# Reshaping a minibinder against a DUF4325 domain-containing protein

The surface covered by this binder combines loops with the edges of nearby helices. The loops present tyrosine rings, exposed backbone and a few charges, while the helices add several small polar side chains. The patch belongs to a DUF4325 domain-containing protein from Gammaproteobacteria.

Target sequence: MSNKTIVLQEYCKYMYGRYRSDGDHSAQAFREDVLIPEIEQNGTVTVDITMDYGLASSCLEEAFGGLVRQTEWDADEVLNRVNIVSEDYGSVNSAITFIKGAKK

The binder is a helical minibinder of 67 residues, which at first has no reliably predicted position on the target.

Starting sequence: NDDDDDEENKLIIKLTKELAKLLIKKKKEAEEISEATRNDIRNIRRIVKRAKKHPKEALKVLLVFFQ

Computed backbone of the complex, before any changes:
């Protein structure tokens, strides 16, 4: 089984908002430019979301809830393909909650 | 000038702390106590801790929460 590890701290020092219009390293940009392509290429990914500044709930929702909204994958498929890890378990729980709560 | 930079940085740290207090108050008043609210309050406090070393950067990151 193929798997890729994505380290969010290597993508950006901190995440600027939900959408590309908010800044250079938005949750939308990460989801579209890194996360979706890596899932499609590798089947599954591990995403380490440990960040020195943490992640705003809006960013977590857009990056991970956005997977459900913007792809053919439902919440169960996203959770099967995306293994979210962090030194901050609260952020992991939030991301999982946002995936489960997202609606197409 | 190092002294002017130090005074500017002290002012930025103070502003960051005051804005963080306001944001936490608004989050508690405007939203139900939720995982998202707890996550954001935790991160706001983390940003304030980092302002001592990186005051301009911390202020920029804190402003994301006003959006």
């Amino acid at each position: 089984m193929s798997n890729k590890t994505i380290v969010l701290q290597e993508y950006c020092k901190y995440m600027y908002g939900r959408y590309r219009s908010d800044g250079d390293h938005s949750a939308q940009a990460f989801r579209e430019d890194v996360l979706i392509p890596e899932i499609e290429q590798n089947g599954t990914v591990t995403v380490d979301i440990t960040m020195d500044y943490g992640l705003a709930s809006s960013c977590l929702e857009e990056a991970f809830g956005g997977l459900v909204r913007q792809t053919e994958w439902d919440a169960d498929e996203v959770l099967n393909r995306v293994n979210i890890v962090s030194e901050d378990y609260g952020s992991v729980n939030s991301a999982i909650t946002f995936i489960k709560g997202a609606k197409k | 000038n190092d002294d002017d930079d130090d005074e500017e940085n002290k002012l930025i740290i103070k502003l960051t702390k005051e804005l963080a207090k306001l944001l936490i108050k608004k989050k508690k008043e405007a939203e139900e106590i939720s995982e998202a609210t707890r996550n954001d309050i935790r991160n706001i406090r983390r940003i304030v801790k980092r302002a001592k070393k990186h005051p301009k950067e911390a202020l920029k990151v804190l402003l994301v929460f006003f959006q």

All structures and binding outcomes here are computational estimates, and none has been measured. Each design makes substitutions in the running best binder and is compared with it.

## Design 1: Phe65Tyr

In the Phe65Tyr variant, predicted recognition of the target is greatly improved over the starting design. The binder now takes a defined position, with Tyr65, in its third helix, against target Ala56. Tyrosine keeps the ring and adds a hydroxyl, which may suit a partly exposed site, although this contact hardly explains so large a gain. The variant becomes the running best.

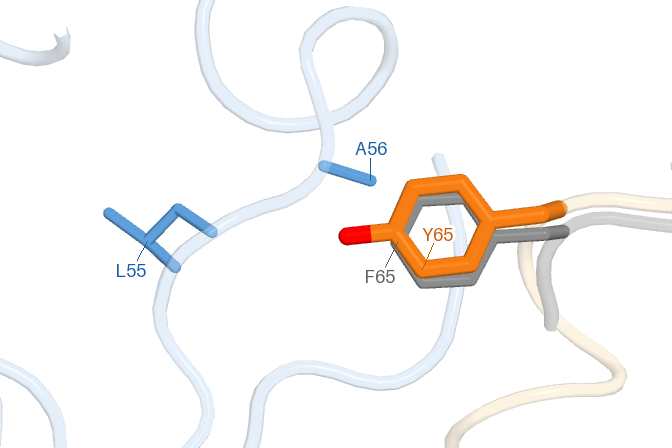
Phe65Tyr, with the old side chain in gray, the new one in orange, and target Leu55 and Ala56 in blue. Here and below, any dashes link polar atoms that lie close in one sampled model; the text follows the consensus of the predictions, so the two can differ.

## Design 2: His54Tyr

The His54Tyr variant should bind the target about as well as the running best. From a binder loop, histidine only grazes target Tyr53, and tyrosine does the same. The larger ring finds no new partner, and His54 stays.

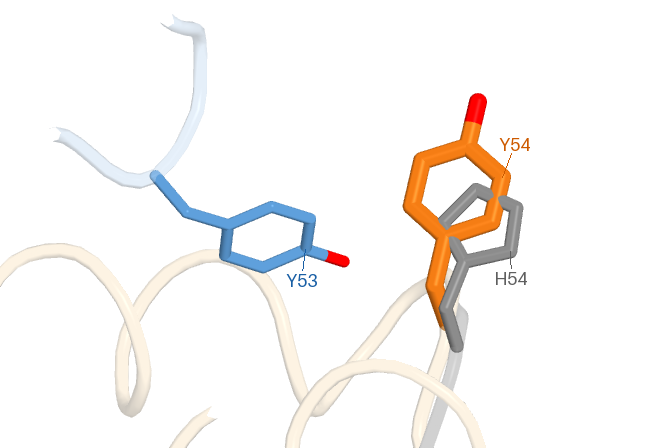
His54Tyr beside target Tyr53.

## Design 3: Ala36Asn

The Ala36Asn variant's affinity is estimated to be far lower than that of the running best. Ala36, in the binder's second helix, lightly touches target Ser57, Ser94 and Phe98. With asparagine, the binder can no longer be placed reliably, which suggests too little room for a larger, polar side chain. The substitution is dropped.

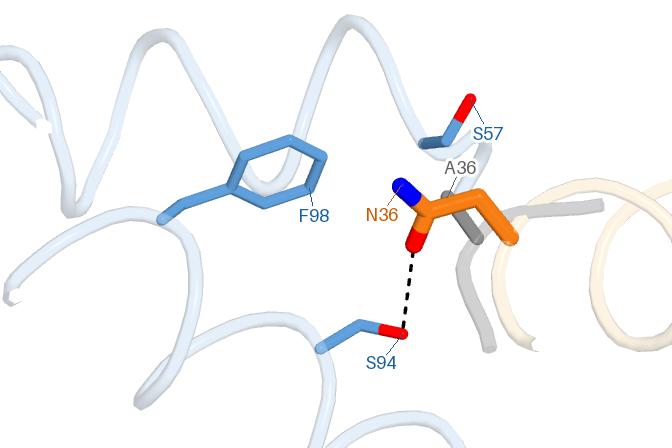
Ala36Asn with target Ser57, Ser94 and Phe98.

## Design 4: Ile47Gln

With Ile47Gln, the modelled complex seems more loosely bound. In the second helix, isoleucine rests against target Tyr53, whereas glutamine hydrogen-bonds to that residue's backbone. Binder Asn39 also trades its bonds to target Leu55 and Ser91 for contact with Gly90, and binder Asn43 leaves target Gly54. The new polar contacts apparently fail to repay these losses, so Ile47 stays.

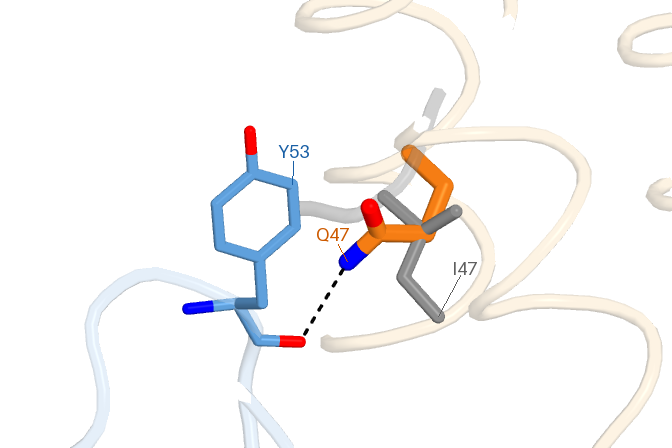
Ile47Gln beside target Tyr53.

## Design 5: Ala36Gly

With Ala36Gly, predicted binding improves. Glycine still brushes target Ser57 and Ser94 but no longer reaches Phe98. Together with the asparagine result, this suggests that less bulk lets the second helix settle more comfortably against the target. Gly36 is carried forward.

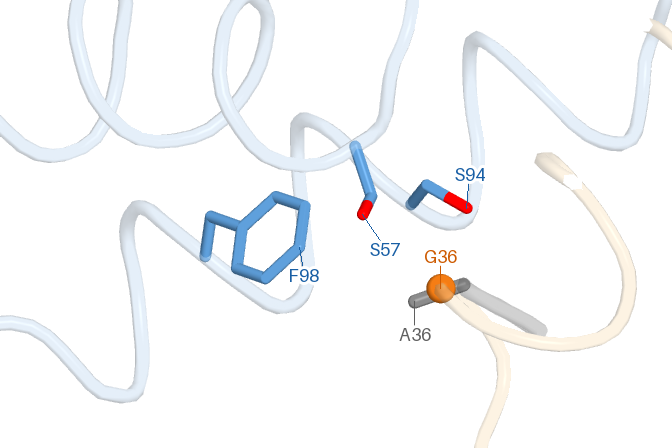
Ala36Gly with target Ser57, Ser94 and Phe98.

## Design 6: Asn39Lys

In the Asn39Lys variant, predicted recognition is far poorer than in the running best. Lysine keeps this second-helix position's hydrogen bond to the backbone of target Leu55, but replaces the bond to Ser91 with packing against Leu60 and Ser91. Binder Arg46 also loses its salt bridge to target Asp88. A long, positively charged side chain may disturb that nearby pairing. Asn39 stays.

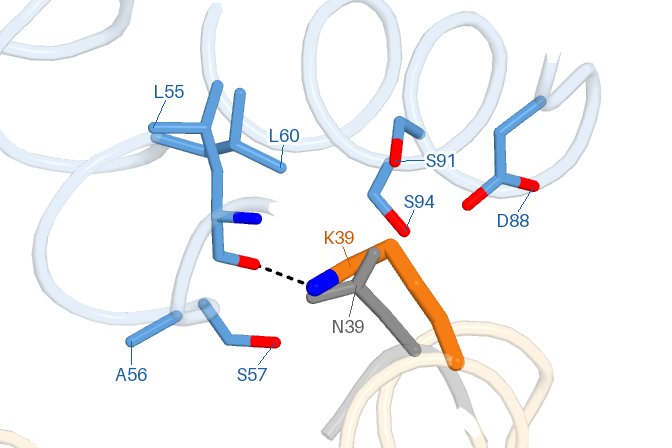
Asn39Lys among target residues including Leu55, Leu60, Asp88 and Ser91.

## Design 7: Asn43Ile/Arg50Leu

The Asn43Ile/Arg50Leu variant should bind more tightly than the running best. Both positions lie in the second helix. Ile43 keeps the contact with target Gly54 and leans on Leu55, where asparagine bonded to the backbone. Leu50 stays against target Tyr53 but gives up arginine's salt bridge and packing with Asp52.

Elsewhere, binder Glu35 moves from target Asn93 to Ser94 and Thr97, and packing around the target's tyrosines rearranges. Nonpolar side chains may suit this loop, but neither substitution can be credited alone. Both are carried forward.

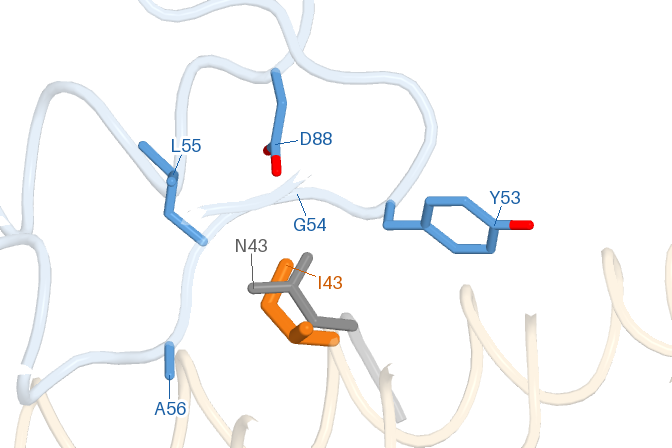
Asn43Ile with target Tyr53, Gly54, Leu55, Ala56 and Asp88.

## Design 8: Arg42Ser

The Arg42Ser variant's affinity is estimated to be lower than that of the running best. Arg42 reaches from the second helix to form a salt bridge with target Asp88 and lie against Gly90. Short, uncharged serine makes no lasting contact, which probably explains the decline, even though binder Asn39 gains a bond to target Ser91. Arg42 stays.

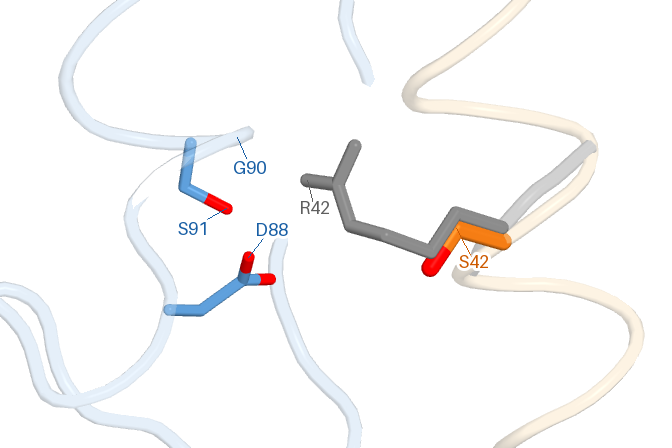
Arg42Ser with target Asp88, Gly90 and Ser91.

## Design 9: Ser34Thr

With Ser34Thr, the modelled complex seems more tightly bound. Neither residue at this binder loop position touches the target consistently, so any effect is probably indirect. Binder Ile47 regains target Tyr53, and binder Glu57 gains a hydrogen bond and packing with target Tyr14, while some other packing is lost. The contacts leave the cause uncertain. Thr34 is carried forward.

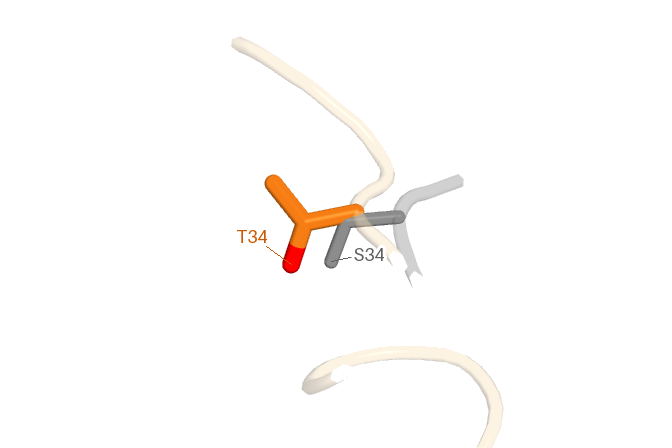
Ser34Thr, with no target residue near enough to draw.

## Design 10: Arg42Lys/Glu57Ile

With Arg42Lys/Glu57Ile, predicted binding weakens sharply, and the binder has no dependable placement. Previously, Arg42 paired with target Asp88, while Glu57, in the third helix, formed a salt bridge with target Lys13 and hydrogen bonds with Tyr14 and Tyr53. Lysine preserves arginine's charge, whereas isoleucine offers none of glutamate's polar chemistry. That makes Glu57Ile a suspect, but this design cannot separate the two. Both are dropped.

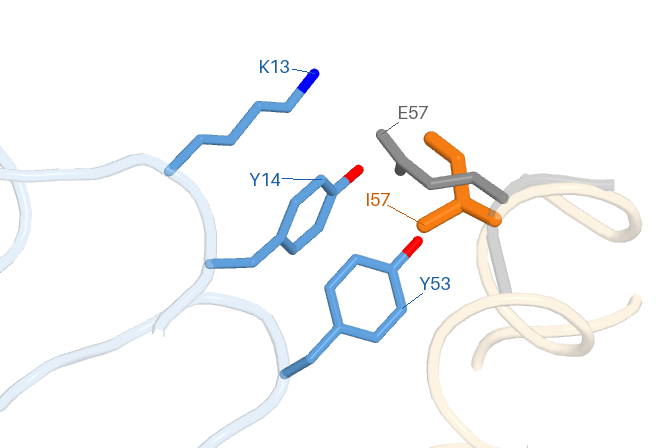
Glu57Ile, laid onto the earlier design's pose, with target Lys13, Tyr14 and Tyr53.

## Design 11: Val64Met

In the Val64Met variant, predicted recognition is about equal to that of the running best. Valine in the third helix touches target Tyr16, and the longer methionine reaches Tyr14 as well. The cost of ordering a flexible side chain may offset the added contact. Val64 stays.

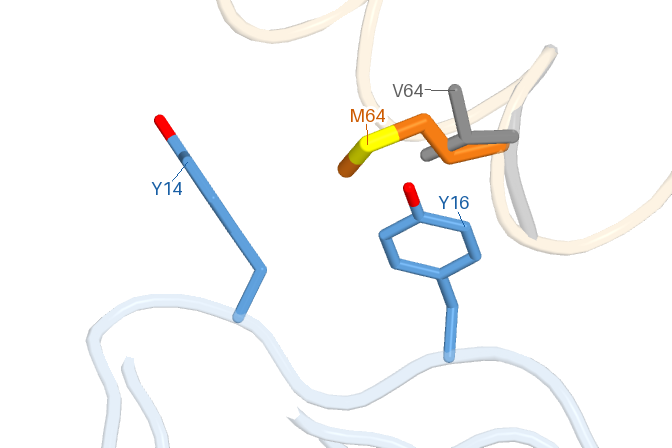
Val64Met with target Tyr14 and Tyr16.

## Design 12: Asn39His

The Asn39His variant should bind about as well as the running best. Histidine preserves the bond to the backbone of target Leu55, adds one to Ser94, and nestles against Ser57, Ser91 and Ser94. However, binder Glu35 loses packing with target Ser94, and binder Glu57 loses target Tyr14. The site evidently accepts some bulk, so lysine's difficulty may have been charge or reach. Asn39 stays.

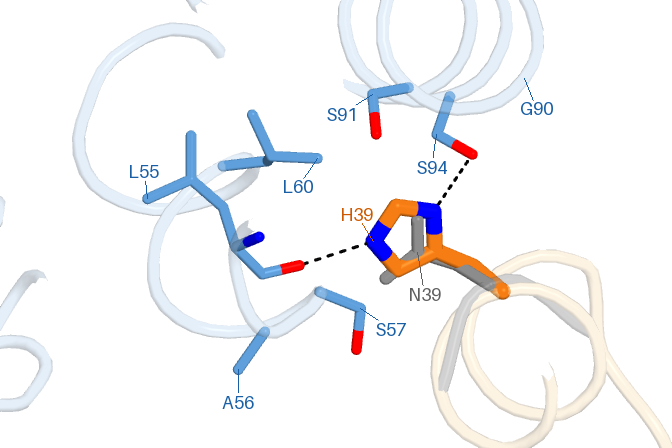
Asn39His among target residues including Leu55, Ser57, Ser91 and Ser94.

## Design 13: Val61Tyr

The Val61Tyr variant's affinity is estimated to be far lower than that of the running best. Valine, in the third helix, fits against target Tyr14 and Tyr53. Tyrosine keeps Tyr53 and bonds to the backbone of target Gly54, but loses Tyr14. Binder Glu57 and Tyr65 also lose their packing with target Tyr53, suggesting that the large ring crowds its neighbours. Val61 stays.

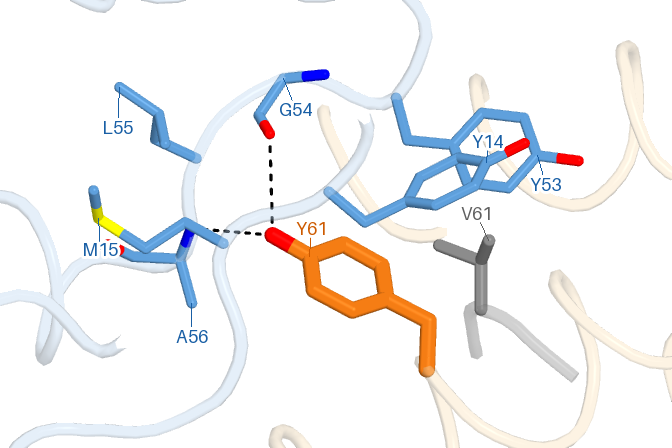
Val61Tyr among target residues including Tyr14, Tyr53 and Gly54.

## Design 14: Asp40Leu

With Asp40Leu, the modelled complex seems much more loosely bound. Asp40, in the second helix, hydrogen-bonds to both the backbone and side chain of target Ser57. Leucine can do neither and finds no stable partner. The binder shifts, and its Glu35 loses target Ser94 and Thr97. Aspartate appears to hold the helix in register, and it stays.

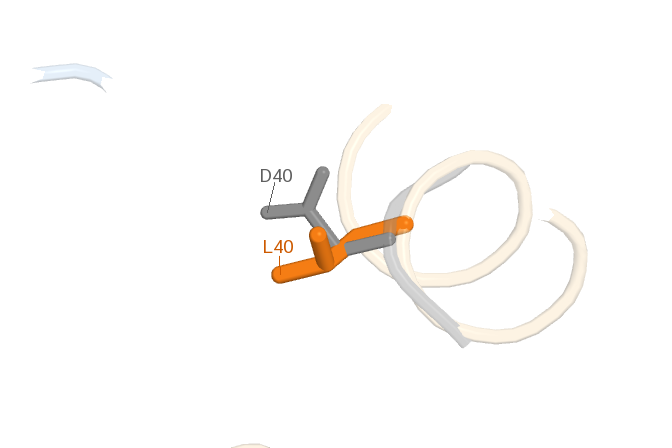
Asp40Leu, with the old binder laid onto the new pose and no target residue near enough to draw.

## Design 15: His54Tyr

With His54Tyr, now made in the updated running best, predicted binding holds steady. Either ring again only skims target Tyr53. Binder Tyr65 gains contacts with target Tyr14 and Met15, while binder Ile47 and Glu57 lose target Tyr53 and Tyr14, respectively. The changes seem to cancel, and His54 stays.

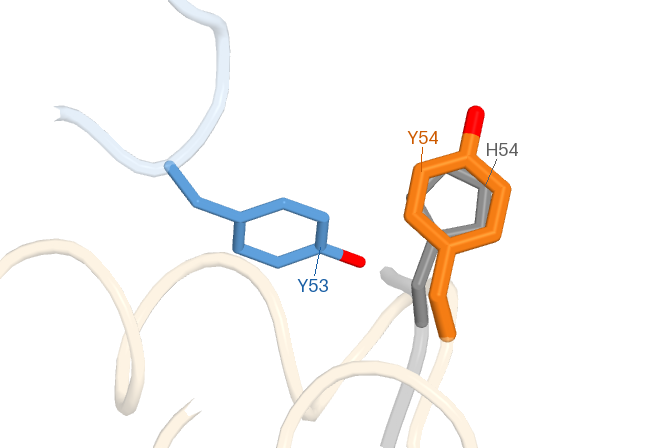
His54Tyr next to target Tyr53.

## Design 16: Glu57Trp

In the Glu57Trp variant, predicted recognition is far poorer than in the running best, and no trustworthy arrangement emerges. Bulky, neutral tryptophan cannot reproduce glutamate's salt bridge to target Lys13 or its bonding to Tyr14 and Tyr53. Losing that network is a plausible cause both here and in the design containing Glu57Ile. Glu57 stays.

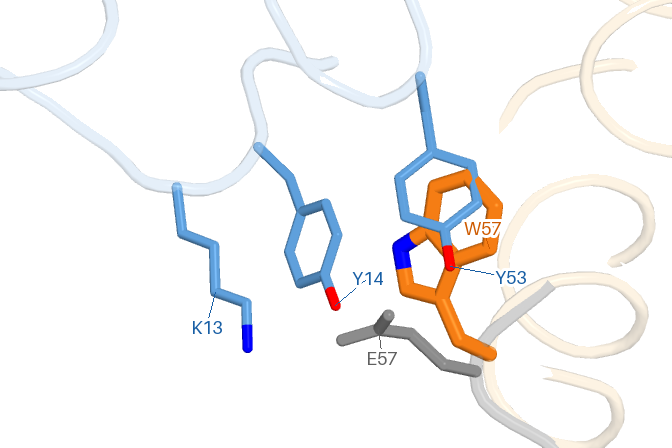
Glu57Trp, laid onto the earlier design's pose, with target Lys13, Tyr14 and Tyr53.

## Design 17: Leu50Ala

The Leu50Ala variant should bind about as well as the running best. Alanine still touches target Tyr53, and binder Arg46 now meets that residue too, perhaps making up for the lost bulk. A large side chain seems unnecessary here, but without a clear gain, Leu50 stays.

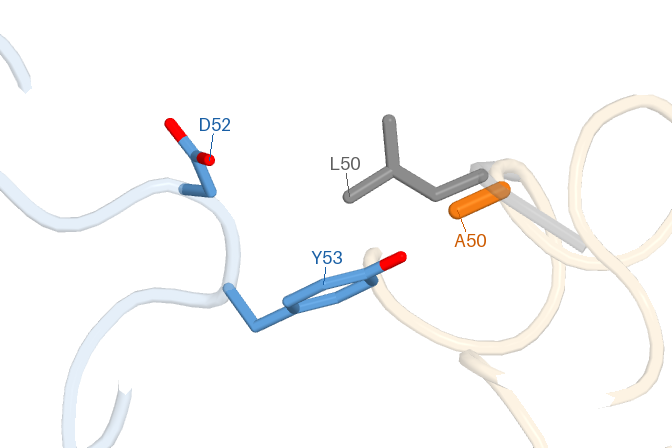
Leu50Ala with target Asp52 and Tyr53.

## The overall best design

Design 9 is the overall best. It carries Ser34Thr/Ala36Gly/Asn43Ile/Arg50Leu/Phe65Tyr and is predicted to bind far better than the start, with a confidently modelled interface.

Final sequence: NDDDDDEENKLIIKLTKELAKLLIKKKKEAEEITEGTRNDIRIIRRIVKLAKKHPKEALKVLLVYFQ

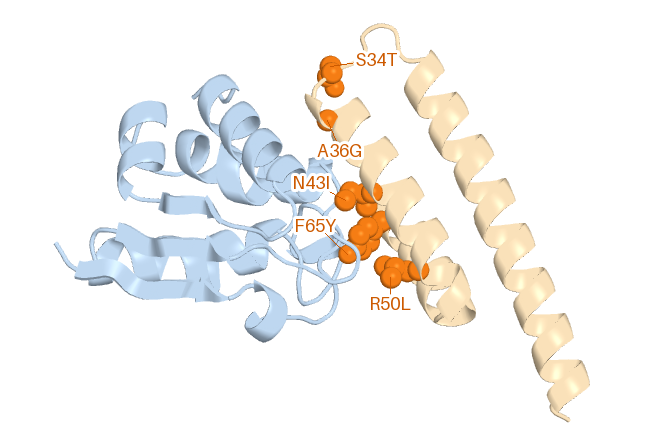
The whole final complex, with the target pale blue, the binder pale orange, and side chains that differ from the start as orange spheres.

## What this target wants from a binder

The predictions favor polar anchors along the binder's second helix: Asp40 bonded to target Ser57, Arg42 and Arg46 paired with target Asp88, and asparagine or histidine at 39 bonded to the backbone of target Leu55. They prefer glycine at binder position 36 and threonine at 34. Nonpolar side chains at 43, 47 and 50 cover target Tyr53 and Gly54, with alanine sufficient at 50.

On the third helix, they favor Glu57 for target Lys13, Tyr14 and Tyr53, and a compact Val61 against those rings. Binder Tyr65 lies against target Tyr16, Tyr53 and Ala56 and bonds to the backbone of Gly54. Binder positions 54 and 64 tolerate the alternatives tried.

The predictions disfavor added bulk at binder positions 36 and 61, lysine at 39, serine at 42, glutamine at 47, and hydrophobic replacements for Asp40 or Glu57. They also suggest judging any new contact by what its neighbours lose.